Binder mutations against a DUF3368 domain-containing protein

The target is a DUF3368 domain-containing protein from Euryarchaeota.

Target sequence: MVSDSGPLIALSKIGKLYVLRDLFGEVLIPRAVWVEVVEKGRGKPGSDEVRNAGWIRVVDVKDRLGVEILEREIERGEAEAIVLAKELGASLLLLDEKIPRIIAKSLGIKVTGSLAVLFIAKKKGLIDEDLDSLLKELRRKGVYFSDKVVEALKEMYSKT

Starting minibinder: SNDSVGRALEKLFSLMRSGERKLVKKANKVLKELIRVMAKDEISEKDQRKIRSLRKYLASQGMPVSEDDVRKLIN

The two are predicted to dock like this:
């Protein structure tokens, strides 16, 4: 799977970055995501966690013109993540922002997000903590998401 | 990609490679604005007129985008 910066930072804020390893094994990131989270994010959530994660691998994007087109309307890390996922034929792309997700889907890329990862991980017994407590902690630490998204995920994953 | 949004993006990639940078810049902005307006929780009559105008421009440039394809992507 390929990931953008936002999900790595969000999961790190609540100490749950390891969940990506447990669910997906190796996670690939473009260079712009590494630079944003690890280098520019030094001293902030995600920097040490991603730097020390031996299961996160940096892969450089080849289609620089594709990145240039997308970058006009979305963040560079998002643009690189989408182009990288397309180049690699990745089975899944981890993106939280609405417009980047729509773009990725239009290119035939399957997309998931940080909250969906938490719900799946809880259902699989990978998380001991109460999900509502983790969601409150995310909001307290400045991660925005609507109650509508939370309600949709609860409906999707609560049936079992 | 098989949907009309994906086909429009692939045409933009092709036009960029052929050096049509001014057209690509404008059409890319129009496509993103179309998606943004259609992604609103509530779509007014003014929004519906804007959607028609943006789609007309894209179609005139050989990049027709159906409203149904955009709605499927938003969900």

All structures and effects on binding described here are computed, not measured.

Trial 1 makes Arg17→Asn/Lys25→Leu in the binder. Arg17, on helix 1, grazes target Leu65, while Lys25, on helix 2, sits near the like-charged target Arg72. Predicted affinity falls sharply. No reliable pose emerges, leaving the cause unclear.

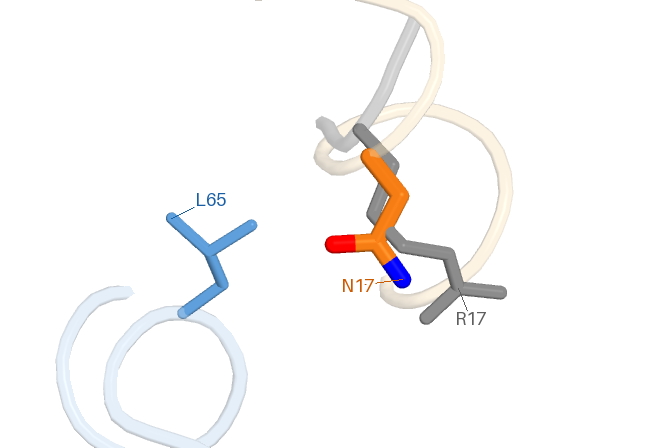
Arg17→Asn beside target Leu65, with the old side chain gray, the new one orange and the target residue blue. Each close-up shows one of several predicted models, with close polar atoms joined by dashes; a bond that most other predictions lack is treated as absent in the text.

Trial 2 is Ala39→Ser on helix 2, where alanine rests against target Lys98 and hydrogen-bonds to it through the backbone. The variant is a far poorer predicted binder than the start. It cannot be placed confidently, so contacts offer no explanation.

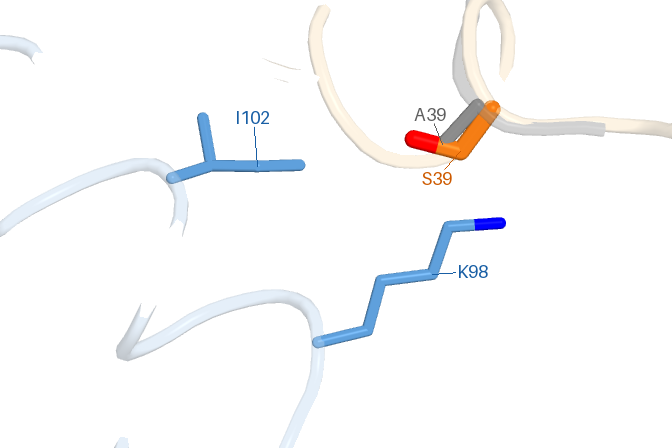
Ala39→Ser overlaid on the earlier pose, with target Lys98 and Ile102.

Trial 3, Arg17→Trp, changes only the residue grazing target Leu65. The modelled interaction gets much weaker, again without a dependable pose. Arginine may matter more here than its slight contact suggests.

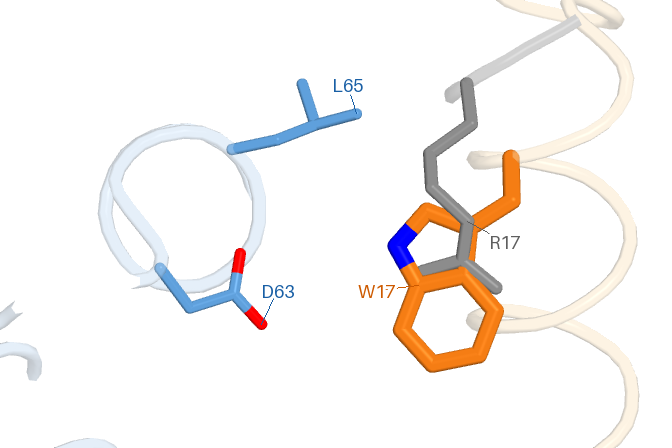
Arg17→Trp near target Asp63 and Leu65.

Trial 4 puts Asp3→Asn in the opening loop, where aspartate brushes target Lys105 and Ser106. Predicted affinity rises greatly, making this the best design so far. Asn3 only brushes Ser106, but binder Leu73 gains a backbone hydrogen bond to target Lys105. Removing the charge may help this region settle.

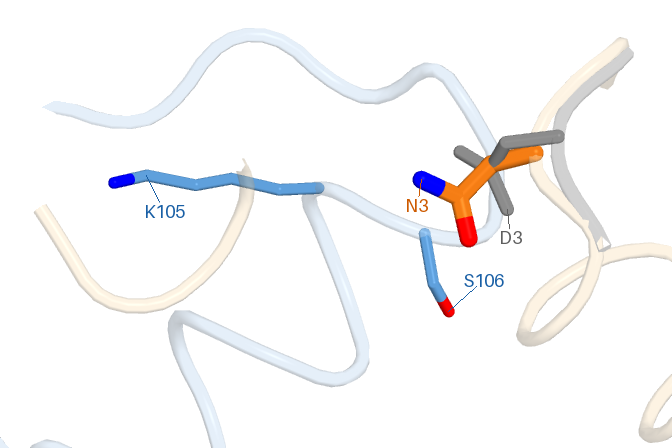
Asp3→Asn with target Lys105 and Ser106.

Trial 5 adds Val24→Ala/Lys25→Ile on helix 2. Valine lies against target Ile69, and lysine just reaches target Arg72. The pair is computed to be favorable and is carried forward with Asn3. Ala24 eases off Ile69, Ile25 packs against Arg72, and binder Asn3 and Leu9 gain contacts with target Ser106 and Ile103, respectively. Trading charge repulsion for packing plausibly helps, though neither mutation is tested alone.

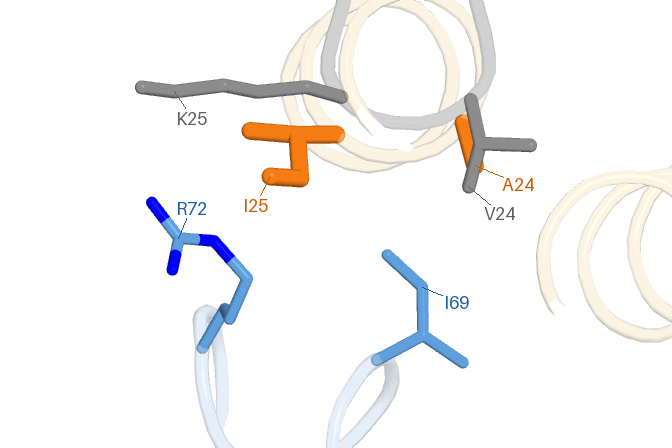
Val24→Ala/Lys25→Ile with target Ile69 and Arg72.

Trial 6 is Ala39→Asn/Asn75→Ala. The old residues make backbone hydrogen bonds to target Lys98 and Lys105, respectively. Predicted affinity is about level with the best design so far, which stays in place. Both bonds disappear, but a new one from binder Ile74 to target Lys98 may compensate.

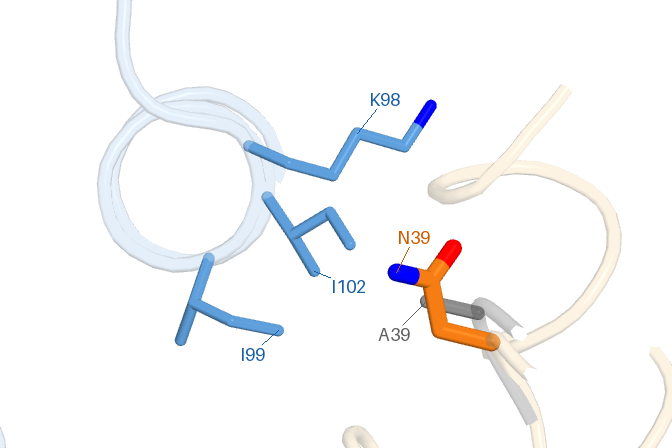
Ala39→Asn with target Lys98, Ile99 and Ile102.

Trial 7, Lys50→Arg, alters a helix 3 residue with no lasting target contact. The modelled interaction is essentially unchanged, probably because arginine keeps the charge and also stays off the interface.

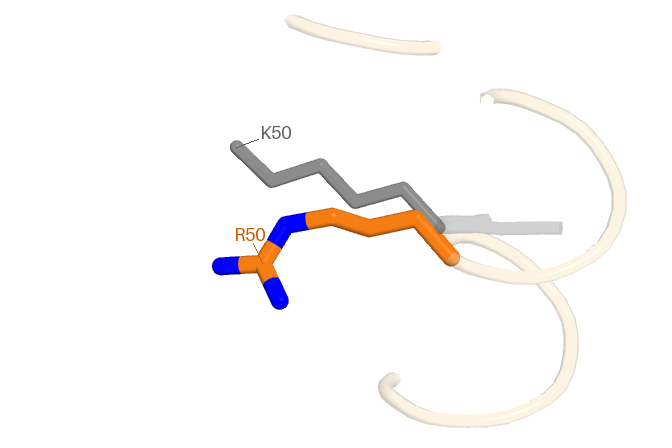
Lys50→Arg, with no target residue near enough to show.

Trial 8 combines Glu10→Phe/Asn75→Glu. Glu10, on helix 1, forms a salt bridge with target Lys86, and the terminal Asn75 bonds to target Lys105. The variant is inferior by the score. Phe10 meets target Leu107 and Glu75 keeps the backbone bond, so the lost salt bridge is the likelier cost.

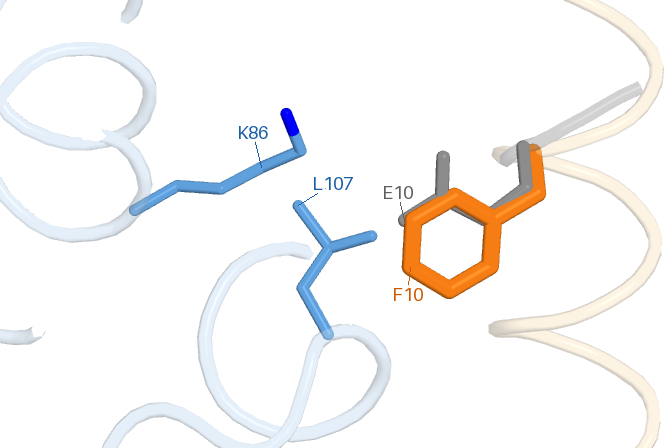
Glu10→Phe with target Lys86 and Leu107.

Trial 9 is Phe13→Tyr/Leu73→Ser. Phe13, on helix 1, nestles among target Gly66, Ile69, Leu70, Lys86 and Leu107, while Leu73, on helix 4, covers target Ile102, Lys105 and Ser106. Predicted affinity falls steeply. Tyr13 retains only Gly66 and Ile69, and Ser73 touches Ile102 and hydrogen-bonds to Ser106. Both mutations add polarity where nonpolar side chains packed, so either could be responsible.

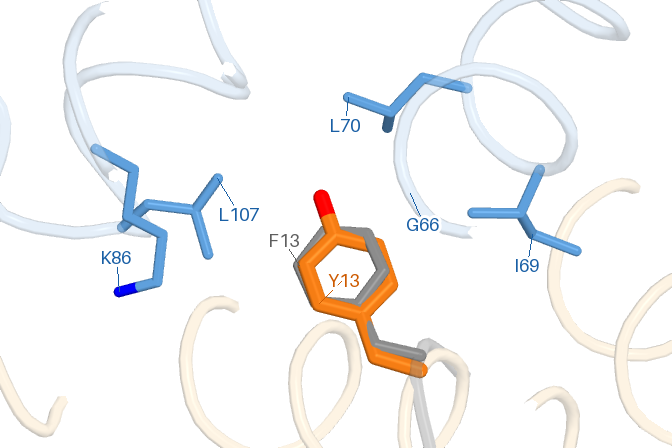
Phe13→Tyr among target Gly66, Ile69, Leu70, Lys86 and Leu107.

Trial 10, Phe13→Leu/Asn28→Leu, replaces that same ring and a helix 2 asparagine bonded to the backbone of target Ile69. Predicted affinity hardly moves. Leu13 makes only glancing contacts, while Leu28 spreads over target Ile69, Leu70 and Glu73, and binder Lys32 forms a salt bridge with Glu73. These gains may offset the missing ring.

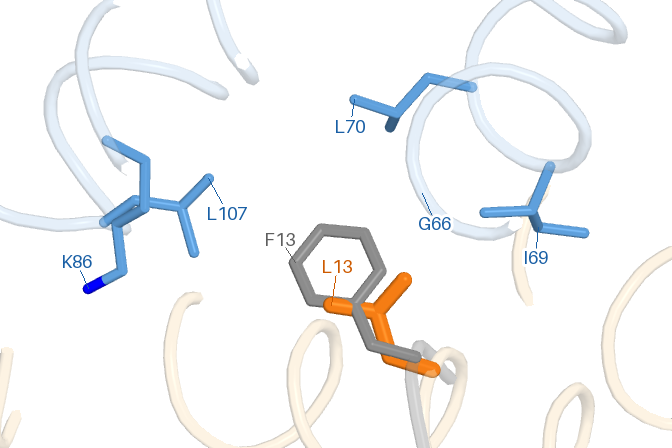
Phe13→Leu among target Gly66, Ile69, Leu70, Lys86 and Leu107.

Trial 11 makes Leu9→Val/Arg36→Val. Leu9, on helix 1, sits against target Ile103 and Leu107, and Arg36, on helix 2, skims target Ile99. The pair is computed to be strongly unfavorable. The binder shifts, with Val9 on target Ser106 and Leu107 and Val36 out of steady contact. Valine may be too short at position 9, although the lost charge could also contribute.

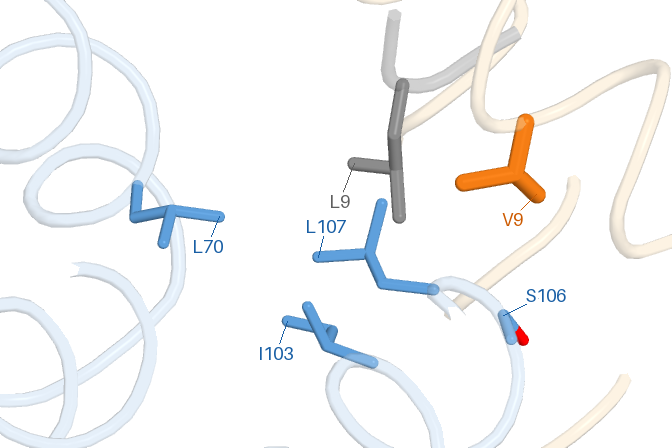
Leu9→Val with target Leu70, Ile103, Ser106 and Leu107.

Trial 12 is Asn3→Ser/Leu9→Met. Asn3 hydrogen-bonds to the backbone of target Ser106, and Leu9 contacts target Ile103 and Leu107. The variant is comparable by the score. Ser3 loses the bond, but methionine keeps both of leucine's partners and seems an adequate substitute.

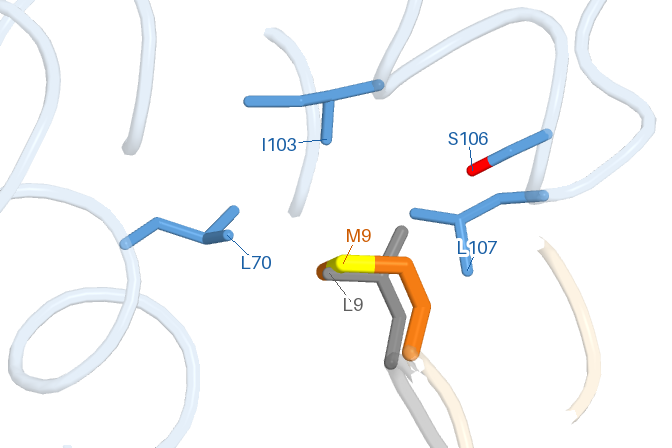
Leu9→Met with target Leu70, Ile103, Ser106 and Leu107.

Trial 13 tests Arg36→Asn, at the residue skimming target Ile99. The modelled interaction holds roughly steady. Asparagine makes the same light contact, suggesting that arginine is dispensable in this design.

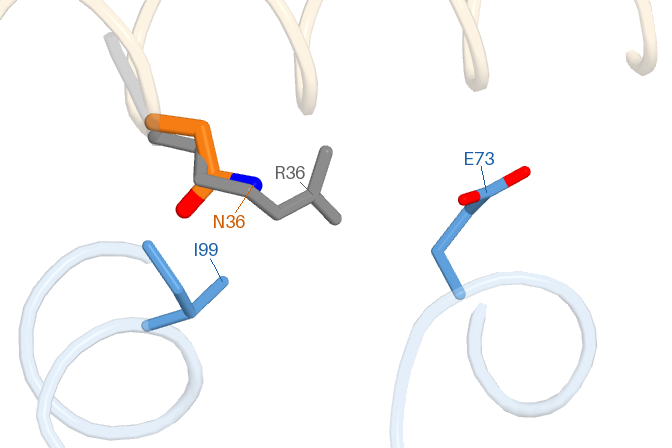
Arg36→Asn with target Glu73 and Ile99.

Trial 14, Leu9→Arg/Ile25→Leu, changes the leucine on target Ile103 and Leu107 and the isoleucine on target Arg72. The result is a much poorer predicted binder. Arg9 keeps its neighbors and even forms a salt bridge with target Glu73, while Leu25 touches target Ile69 and Arg72. Placing a charge in a hydrophobic patch probably costs more than the bridge returns.

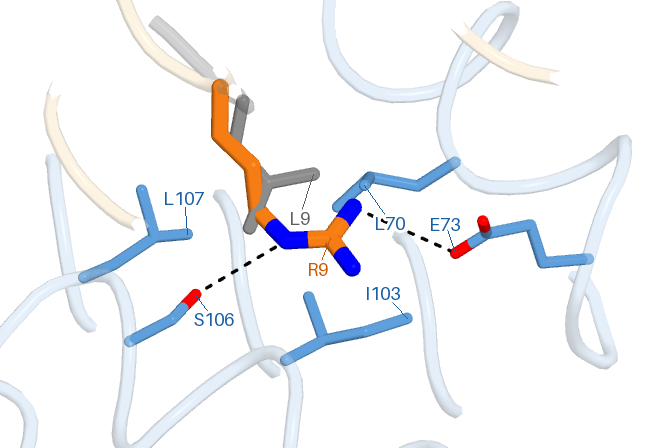
Leu9→Arg with target Leu70, Glu73, Ile103, Ser106 and Leu107.

Trial 15 is Phe13→Leu/Ile25→Arg, replacing the ring between target Ile69 and Leu107 and the isoleucine on target Arg72. Predicted affinity falls a long way. Leu13 holds only Ile69, and Arg25 finds no stable partner. Repulsion from Arg72 is plausible, and this time there is no binder Leu28 to make up for lost packing.

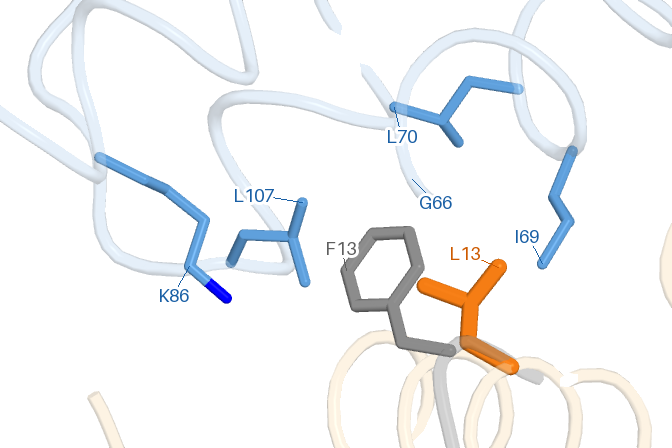
Phe13→Leu with target Gly66, Ile69, Leu70, Lys86 and Leu107.

Trial 16 makes Ser1→Ala/Arg36→Glu. Ser1 leans on target Leu107, and Arg36 lightly meets target Ile99. The variant is far inferior by the score. The pose moves, Ala1 keeps only faint contacts and Glu36 has none that persist. Since asparagine is tolerated at 36, a negative charge near target Glu73 may be the trouble, though Ala1 cannot be ruled out.

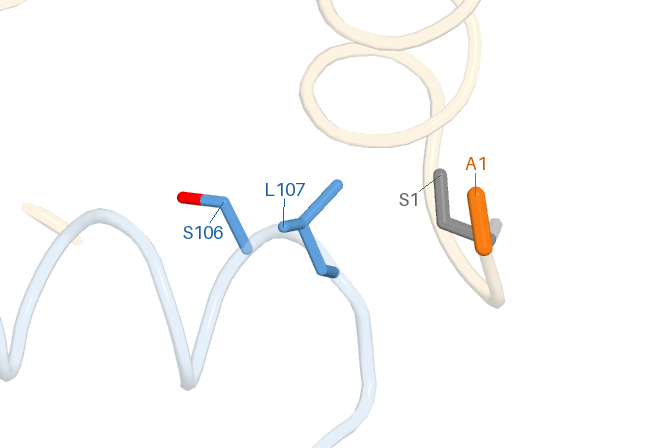
Ser1→Ala with target Ser106 and Leu107.

Trial 17 is Asn28→Leu/Pro64→Tyr. Asn28 bonds to and rests on target Ile69, while Pro64 lies in a loop off the interface. The pair is computed to be about neutral. Tyr64 stays out of contact, and Leu28 again covers target Ile69, Leu70 and Glu73. That gain may be balanced by the lost hydrogen bond and by binder Ala39 letting go of target Lys98.

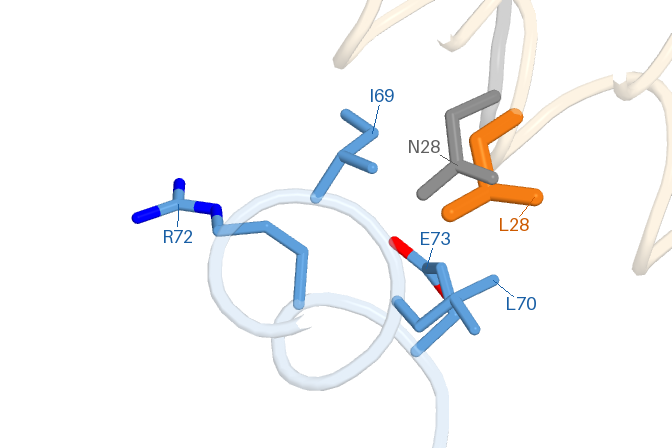
Asn28→Leu with target Ile69, Leu70, Arg72 and Glu73.

Trial 18 tests Leu9→Phe at the contact with target Ile103 and Leu107. Predicted affinity stays much the same. The ring keeps Ile103 and exchanges Leu107 for target Leu70, so this patch apparently accepts a larger hydrophobic group.

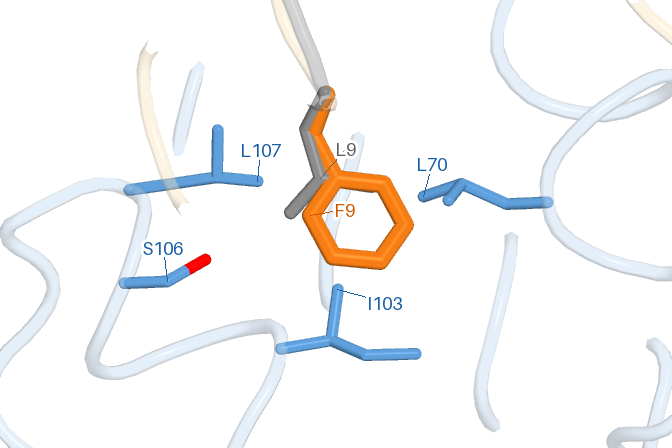
Leu9→Phe with target Leu70, Ile103, Ser106 and Leu107.

Trial 19 combines Leu12→Ile/Lys32→Val. Leu12, on helix 1, has no regular target contact, while Lys32, on helix 2, lies along target Glu73 and Ile103. The modelled interaction gets stronger, and both mutations are kept. Ile12 grazes target Ile69, Val32 rests on Glu73, and binder Arg36 now forms a salt bridge with Glu73 and a hydrogen bond to its backbone. Removing lysine may make room for arginine, but the two mutations' effects cannot be separated.

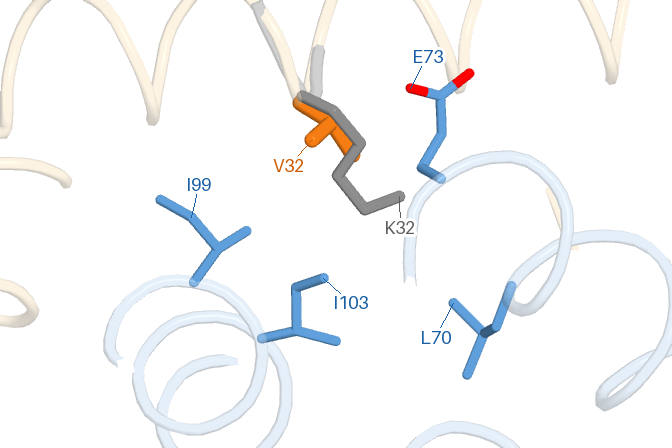
Lys32→Val with target Leu70, Glu73, Ile99 and Ile103.

The best design overall carries Asp3→Asn/Leu12→Ile/Val24→Ala/Lys25→Ile/Lys32→Val. It is a far better predicted binder than the start, with a confidently modelled interface.

Final sequence: SNNSVGRALEKIFSLMRSGERKLAIKANKVLVELIRVMAKDEISEKDQRKIRSLRKYLASQGMPVSEDDVRKLIN

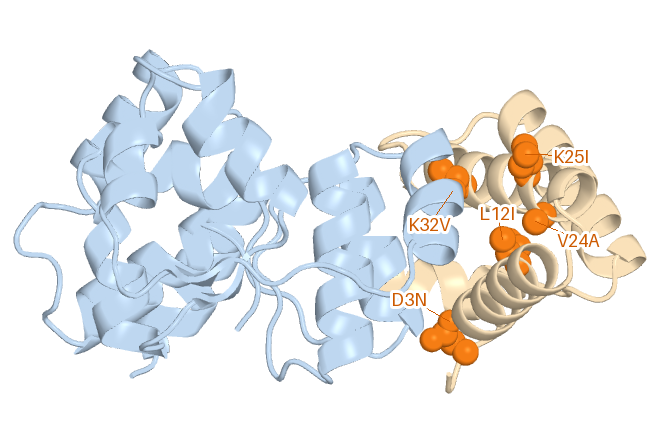
The final complex, with the target pale blue, the binder pale orange and side chains that differ from the start as orange spheres.

The predictions favor a hydrophobic center over target Ile69, Leu70, Ile103 and Leu107, supplied by binder Phe13 and by leucine, methionine or phenylalanine at position 9. Binder Ile35, Leu73 and Ile74 extend that surface onto target Ile102. Around it, they favor neutral Asn3 by target Ser106, Glu10 paired with target Lys86, nonpolar Ile25 against target Arg72 (together with Ala24), and Val32 and Arg36 at target Glu73 (together with Ile12).

They disfavor replacing binder Arg17 or putting serine at 39, for reasons the contacts leave open. On evidence from paired mutations only, they also argue against a short or charged residue at 9, losing the acid at 10, added polarity at 13 or 73, positive charge at 25 and negative charge at 36.